Binding the SMI1/KNR4 family protein from Kribbella at this site meant fitting a small helical protein against an uneven surface of helices, strand edges and loops. Charged side chains, exposed backbone and nonpolar groups lay close together there, and any polar group buried by a binder would need a partner to replace the water it lost. All structures and binding effects described here were computed from modelled interfaces, not measured.

Target sequence: MNDSTMDKVFDRLLSRGVSKSEFRGCSPQEIGEIKARQGVSAIPGEYLCYLQHIGRGAGSFQKGTDAYYPNVLDLKEAAEELLEENGSKIVLGPKSLVFEMHQGYEFAWFPDVETNRPAVNWYSEVSGDEIKEWPSLPAYLMYRLRGG

Starting minibinder, 94 residues: GEEEVIRAADARLDRHDKPLTIDEANDLQSKLIPAMFRLIAAGDPELSLLVLQALRRIASFRKHHPKRYGPDGNGPLAARLERVIGQAEAFLAQ

Backbone model:
Amino acid sequence: MNDSTMDKVFDRLLSRGVSKSEFRGCSPQEIGEIKARQGVSAIPGEYLCYLQHIGRGAGSFQKGTDAYYPNVLDLKEAAEELLEENGSKIVLGPKSLVFEMHQGYEFAWFPDVETNRPAVNWYSEVSGDEIKEWPSLPAYLMYRLRGG
Amino acid sequence: GEEEVIRAADARLDRHDKPLTIDEANDLQSKLIPAMFRLIAAGDPELSLLVLQALRRIASFRKHHPKRYGPDGNGPLAARLERVIGQAEAFLAQ
């Protein structure tokens, strides 16, 4: 059983020196923009929680990668361009949401936002179509916070 | 040595908490390109592949973030990078 939660993610951020005053959440309007630009009709509950608390930033956490509003708006298009350039057989699909892209050569996505607790898939052009998967968003974020 | 150049480049390219700048990408490229040619001359395909993978990430950085890094992402250094990647790919295909 995956026992990671967004509360554990936020606690880990605080323990690593991010102050609560550095949490920058998205407004409902900004979350609506994300839905529209990613072409999805739903936001999974854990990603909604993420967006509401740190959707615009959390100190230095992920500051060197595109994950936050407004940069997140364009990530599905950017990921599709990367896959096409690399000749990848991966298709993101209409229910996918790309929530993170590192410097143009790696990205993470939910394959189906209508799943209650979707898995996180991860693509790197180094490993290509051998993608990695975490069972949930909190599991993925805890991996990132442990130094991965 | 070449392994140290590769390790330093990978460490910087993998950092999620600090944005890569064009100046840093140029610096990494300036160290990786000579390392690539030395490894090709030495006939070392394993380390050559690792340098190629780092150079490909820099090339993707330049191509996928022109809005963020301006027109300099596609300048003469980007053109040189693409030529070196092609030479490395040809070497490794042998």
């Amino acid at each position: 059983m995956n026992d990671s939660t967004m509360d554990k993610v936020f606690d880990r951020l605080l323990s690593r020196g991010v102050s609560k005053s550095e949490f920058r959440g998205c407004s409902p309007q900004e979350i609506g923009e994300i839905k529209a630009r990613q072409g999805v009709s739903a936001i999974p509950g854990e990603y909604l929680c993420y967006l509401q608390h740190i959707g615009r930033g959390a100190g230095s956490f992920q500051k060197g990668t595109d994950a936050y509003y407004p940069n997140v708006l364009d990530l599905k298009e950017a990921a599709e361009e990367l896959l096409e350039e690399n000749g990848s057989k991966i298709v993101l699909g209409p229910k996918s949401l790309v929530f993170e892209m590192h410097q143009g050569y790696e990205f993470a996505w939910f394959p189906d936002v209508e799943t209650n607790r979707p898995a996180v898939n991860w693509y790197s052009e180094v490993s290509g179509d051998e993608i990695k998967e975490w069972p949930s968003l909190p599991a993925y974020l805890m991996y990132r916070l442990r130094g991965g | 040595g070449e392994e140290e150049v590769i390790r330093a480049a990978d460490a910087r390219l993998d950092r999620h908490d600090k944005p890569l700048t064009i100046d840093e990408a140029n610096d990494l490229q300036s160290k990786l390109i000579p390392a690539m040619f030395r490894l090709i001359a030495a006939g070392d395909p394993e380390l050559s592949l690792l340098v190629l993978q780092a150079l490909r990430r820099i090339a993707s950085f330049r191509k996928h973030h022109p809005k963020r890094y301006g027109p300099d992402g596609n300048g003469p250094l980007a053109a040189r990078l693409e030529r070196v990647i092609g030479q490395a790919e040809a070497f490794l295909a042998q």

In the starting model, binder L13, at the end of helix 1, and H16, in the following loop, hydrogen-bonded to the target through their backbones. Along binder helix 3, Q53, R57, S60, F61 and H64 rested on the target stretch from Q103 to Y105 or on V126, while R68 formed a salt bridge with target D66. Each mutant was made from the running best, initially this design, and all changes refer to binder positions.

## Mutant 1: F61->W + Y69->T

With F61->W + Y69->T in place, the binder was predicted to underperform the running best. Both positions lay in helix 3. Tryptophan preserved the packing of F61 against target Q103 and added a hydrogen bond to it, while position 69 had no persistent contact before or after. Binder P19, however, lost its packing on target K63. The larger ring may have shifted the binder, although the two changes could not be separated.

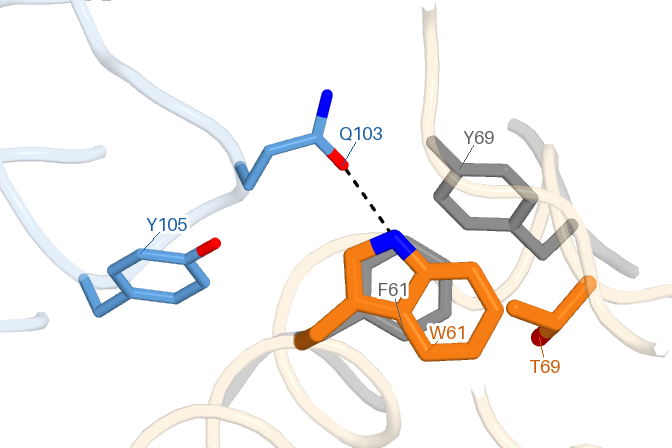
F61->W + Y69->T beside target Q103 and Y105, with old side chains in gray, new ones in orange and target residues in blue. The close-ups each come from a single predicted structure, whose polar contacts are dashed; the description keeps to bonds found in a majority of the models.

## Mutant 2: F61->L + K63->V

The computed consequence of F61->L + K63->V for complex formation was a large loss, and no reliable binding arrangement emerged. Leucine removed the flat ring that had lain against target Q103. Binder K63 had only grazed target E85, but valine removed a complementary charge and is less suited to a helix. Either change could have been responsible.

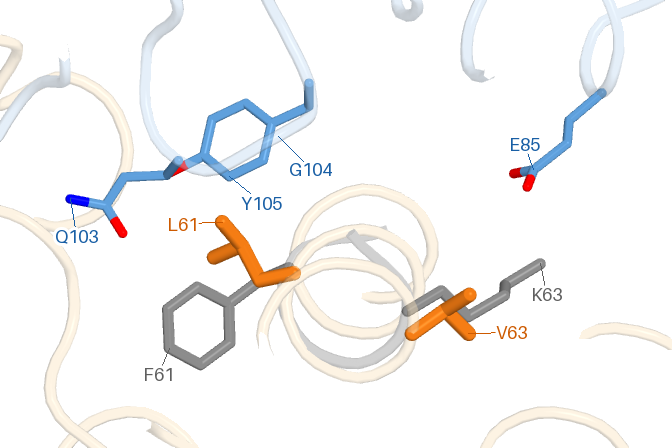
F61->L + K63->V laid onto the earlier design's pose, with target E85, Q103, G104 and Y105.

## Mutant 3: H16->W

On H16->W, predicted binding suffered severely, and the binder could not be placed with confidence. This loop histidine had packed against target H102 and R144 while its backbone paired with that of target K63 and G64. A broad, rigid indole probably could not fit these polar surroundings without disturbing the backbone pairing.

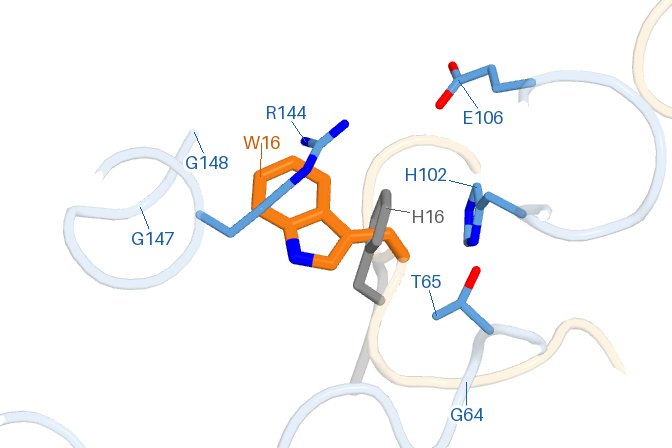
H16->W laid onto the earlier design's pose, with target residues including G64, T65, H102, E106 and R144.

## Mutant 4: K18->D + R57->D

K18->D + R57->D amounted to a major predicted setback, with no dependable model of the complex. Binder K18, in the loop, had only brushed target G64, whereas R57 in helix 3 had packed on target Y105 and V126. Aspartate lacks arginine's long aliphatic stem and would put a negative charge near target E125. That was a plausible cause, but the charge reversal at position 18 may also have contributed.

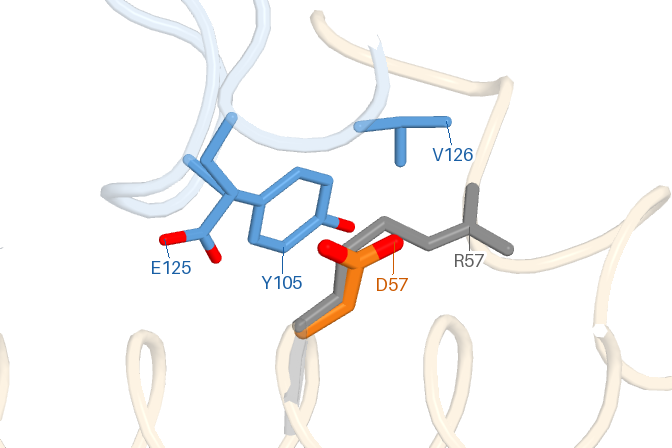
R57->D laid onto the earlier design's pose, with target Y105, E125 and V126.

## Mutant 5: L13->N + K67->N

Against the running best, the L13->N + K67->N variant ranked far lower for predicted binding, and its placement was uncertain. Binder L13 had packed on target Y105 and made backbone hydrogen bonds to H102 and Y105, whereas K67 in helix 3 had no lasting contact. Suspicion therefore fell on the polar amide at position 13, a poorer cover for a tyrosine ring, though the pair did not isolate it.

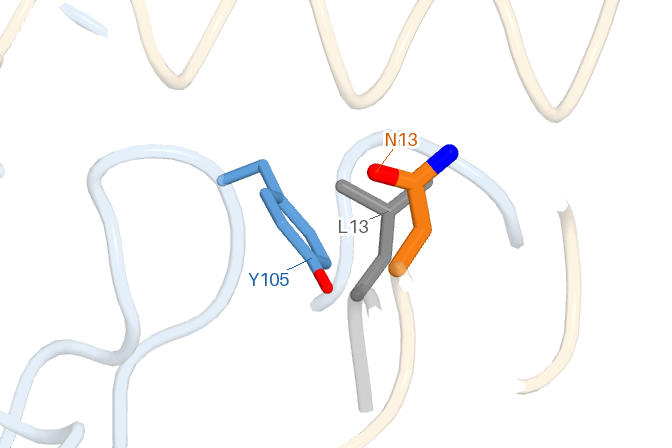
L13->N beside target Y105.

## Mutant 6: L13->G

When L13->G was made, the binder was expected to bind far worse, again without a credible pose. This change tested the position alone. Glycine can still form backbone hydrogen bonds, so the result suggested that the leucine side chain itself mattered, by covering target Y105, by steadying the end of helix 1, or both.

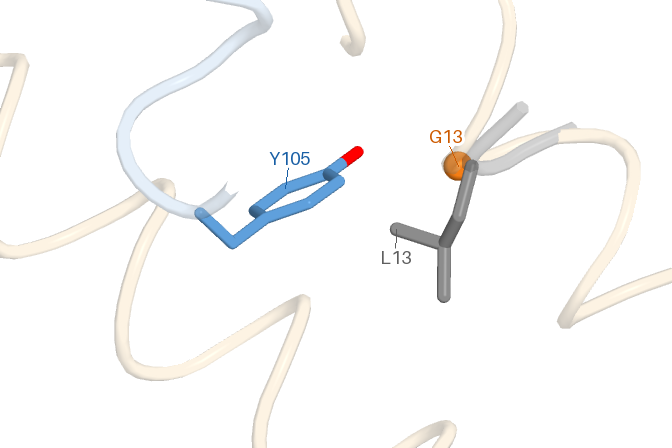
L13->G laid onto the earlier design's pose, with target Y105.

## Mutant 7: D17->L + R57->S

With D17->L + R57->S, the binder appeared in the models to fall far short of the running best, and found no well-defined placement. Binder D17 had lightly touched target S60, Q62, K63 and G64, a loop whose exposed backbone leucine's side chain could not hydrogen-bond to. Serine was too short to reproduce the packing of R57 on target Y105 and V126. Both replacements of R57 thus accompanied large losses, but neither was tested alone.

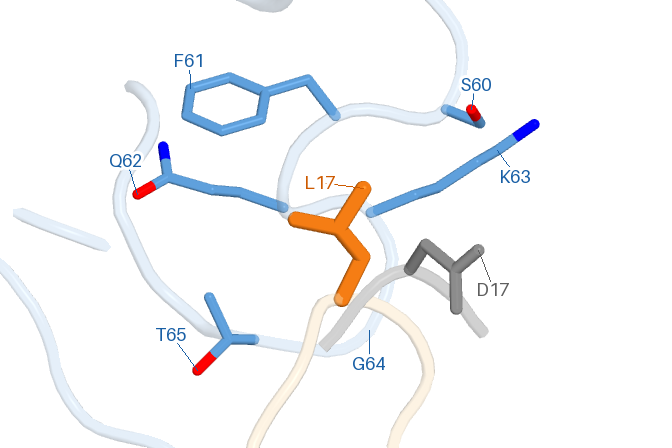
D17->L laid onto the earlier design's pose, with the target loop from S60 to T65.

## Mutant 8: H64->W

For complex formation, H64->W brought a large predicted gain. The histidine in helix 3 had packed only on target G104. Tryptophan kept that contact, extended across target D66, L75, A78, M101 and Q103, and hydrogen-bonded to D66. It appeared to fill a partly nonpolar hollow while offering its ring NH to the acid at the edge. Elsewhere, binder H16 gained a hydrogen bond to target E100, and binder K67 a salt bridge with target E81. This mutant became the running best.

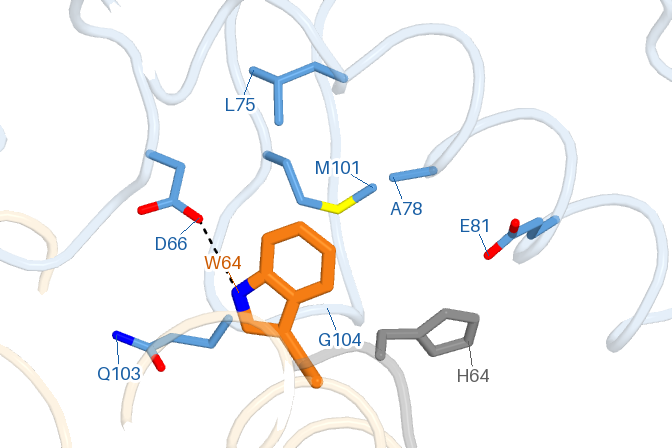
H64->W among target D66, L75, A78, E81, M101, Q103 and G104.

## Mutant 9: R15->D + W64->Y

On R15->D + W64->Y, computed binding improved. Tyrosine no longer reached target L75 and A78, but retained the hydrogen bond to D66 and the packing on D66, M101, Q103 and G104. In the binder loop, R15 had skimmed target G64 and H102, and aspartate skimmed only H102. Neighbouring H16 gave up its backbone pairing with target K63 and gained backbone and side-chain hydrogen bonds with T65. A better-seated loop may explain the gain, which could not be assigned to either change. Both were carried forward.

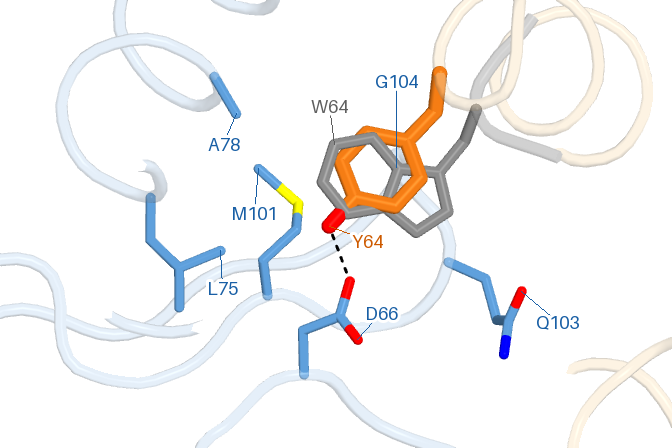
W64->Y among target D66, L75, A78, M101, Q103 and G104.

## Mutant 10: H16->R + P66->R

H16->R + P66->R was a predicted improvement. Arginine at binder position 16 gave up histidine's side-chain contacts with target T65, H102 and E106, but formed a salt bridge with E100 and packed on R144 despite their like charges. Its backbone paired with target K63 as well as G64 and T65, and binder D17 gained a salt bridge with the target's own R16. Unlike tryptophan, a flexible cation could plausibly thread between these polar groups. Position 66 had no stable contact in either form, yet removing proline may have steadied helix 3, so the credit remained undivided. Both changes entered the running best.

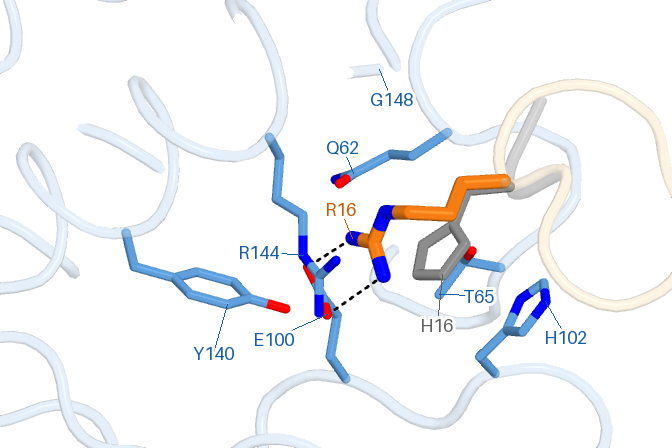
H16->R among target residues including T65, E100, H102, Y140 and R144.

## Mutant 11: L20->A

The L20->A variant ranked about level with the running best for predicted binding and was not adopted. Alanine at this loop position still packed on target Q103, although binder P19 lost its packing on target G64. The outer part of the leucine apparently contributed little.

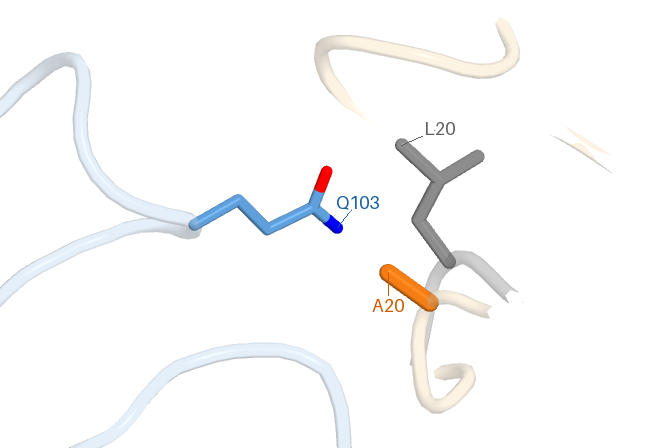
L20->A beside target Q103.

## Mutant 12: S60->P

Once S60->P was made, the binder was expected to bind worse. The serine had packed on target Y105 and hydrogen-bonded to E125. Proline touched both but lost the hydrogen bond, and binder D17 newly packed on target S60. The missing hydroxyl, strain from a proline within helix 3, or both probably accounted for the decline.

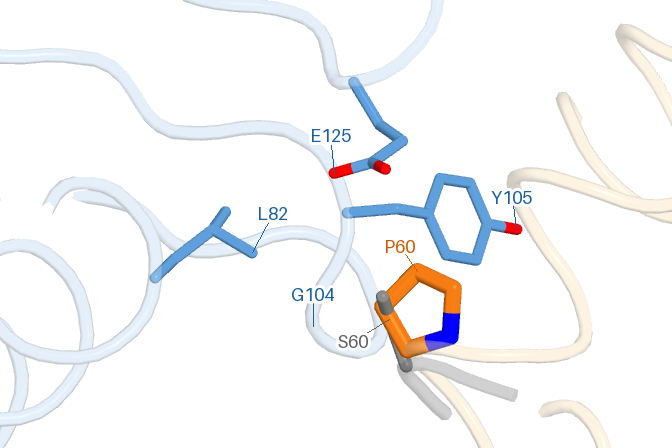
S60->P with target L82, G104, Y105 and E125.

## Mutant 13: F37->D

With F37->D in place, the binder was predicted to roughly match the running best, which was retained. Neither residue at this helix 2 position made a sustained contact with the target. The salt bridge between binder D17 and target R16 disappeared, for no evident local reason, suggesting that it was dispensable.

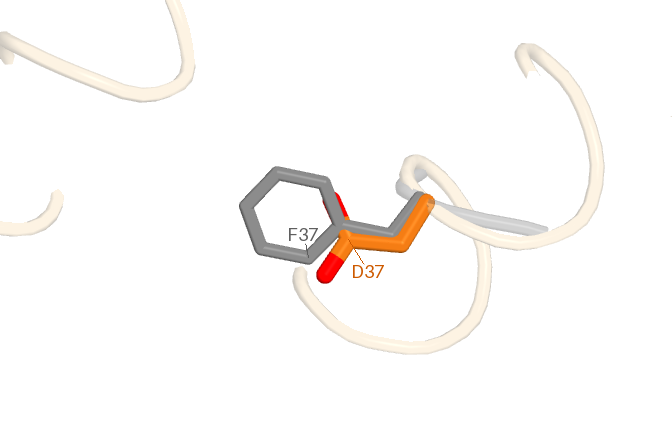
F37->D, with no target residue close enough to be drawn.

## Mutant 14: P19->E

P19->E made little difference to computed complex formation and was not kept. The loop proline had packed on target K63 and G64, whereas glutamate only glanced off these and Q103, forming no salt bridge with the lysine. Binder R16 also lost its backbone pairing with target K63. This edge of the interface seemed tolerant of small losses.

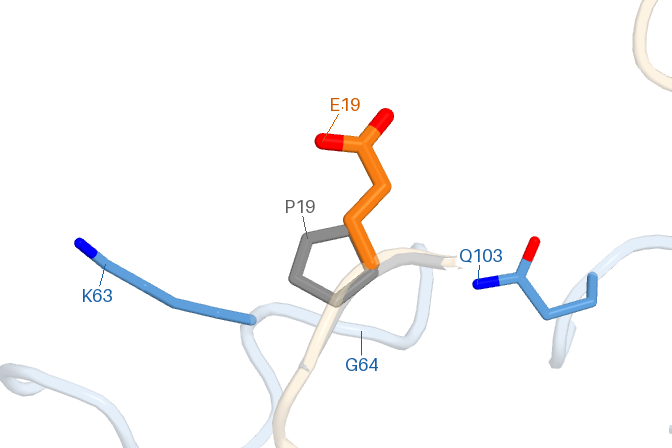
P19->E beside target K63, G64 and Q103.

## Mutant 15: D17->W + Y64->R

On D17->W + Y64->R, predicted binding suffered. Tryptophan packed on target R16, S60, F61 and L145, but lost aspartate's salt bridge with R16 and its hydrogen bond to the Q62 backbone. Arginine at position 64 left target D66 and Q103, packed on A78, L82, M101 and G104, and formed salt bridges with E81 and E85, while binder K67 lost its bridge to E81. Binder R16 gained contacts with target H102 and E106 but lost its backbone pairing with T65, and binder H65 came to rest on target Q103. The new contacts apparently did not repay those displaced, though neither change could be blamed alone.

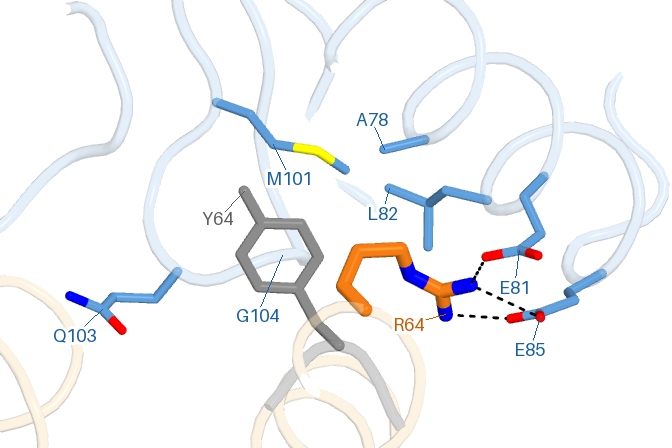
Y64->R among target residues including A78, E81, L82, E85 and M101.

## Final design

The best design overall was mutant 10, which differed from the start by R15->D + H16->R + H64->Y + P66->R. It was predicted to bind far better than the starting design, through a confidently modelled interface.

Final sequence: GEEEVIRAADARLDDRDKPLTIDEANDLQSKLIPAMFRLIAAGDPELSLLVLQALRRIASFRKYHRKRYGPDGNGPLAARLERVIGQAEAFLAQ

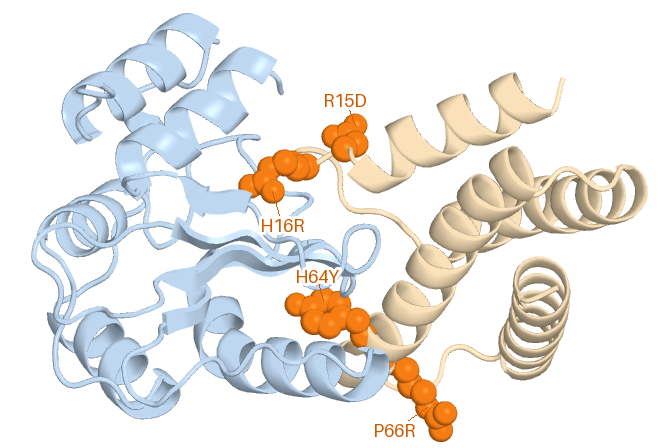
The whole final complex, with the target in pale blue, the binder in pale orange and side chains that differ from the start as orange spheres.

The predictions favored a large aromatic with a hydrogen-bond donor at binder position 64, tyrosine or tryptophan, covering target M101, Q103 and G104 and bonding to D66. They also favored leucine at 13 against target Y105, a small hydrogen-bonding residue at 60 beside E125, and a polar residue at 16 that preserved backbone pairing with the target loop from K63 to T65. In the best design this was arginine, reaching target E100. Paired changes gave weaker support for keeping D17, R57 and F61, while binder positions 19, 20 and 37 tolerated the replacements tried.

The models disfavored glycine at 13, tryptophan at 16 and proline at 60, and, less conclusively, short side chains at 57 and hydrophobic ones at 17. Extra salt bridges or packing did not ensure better predicted binding when they came at the expense of existing contacts.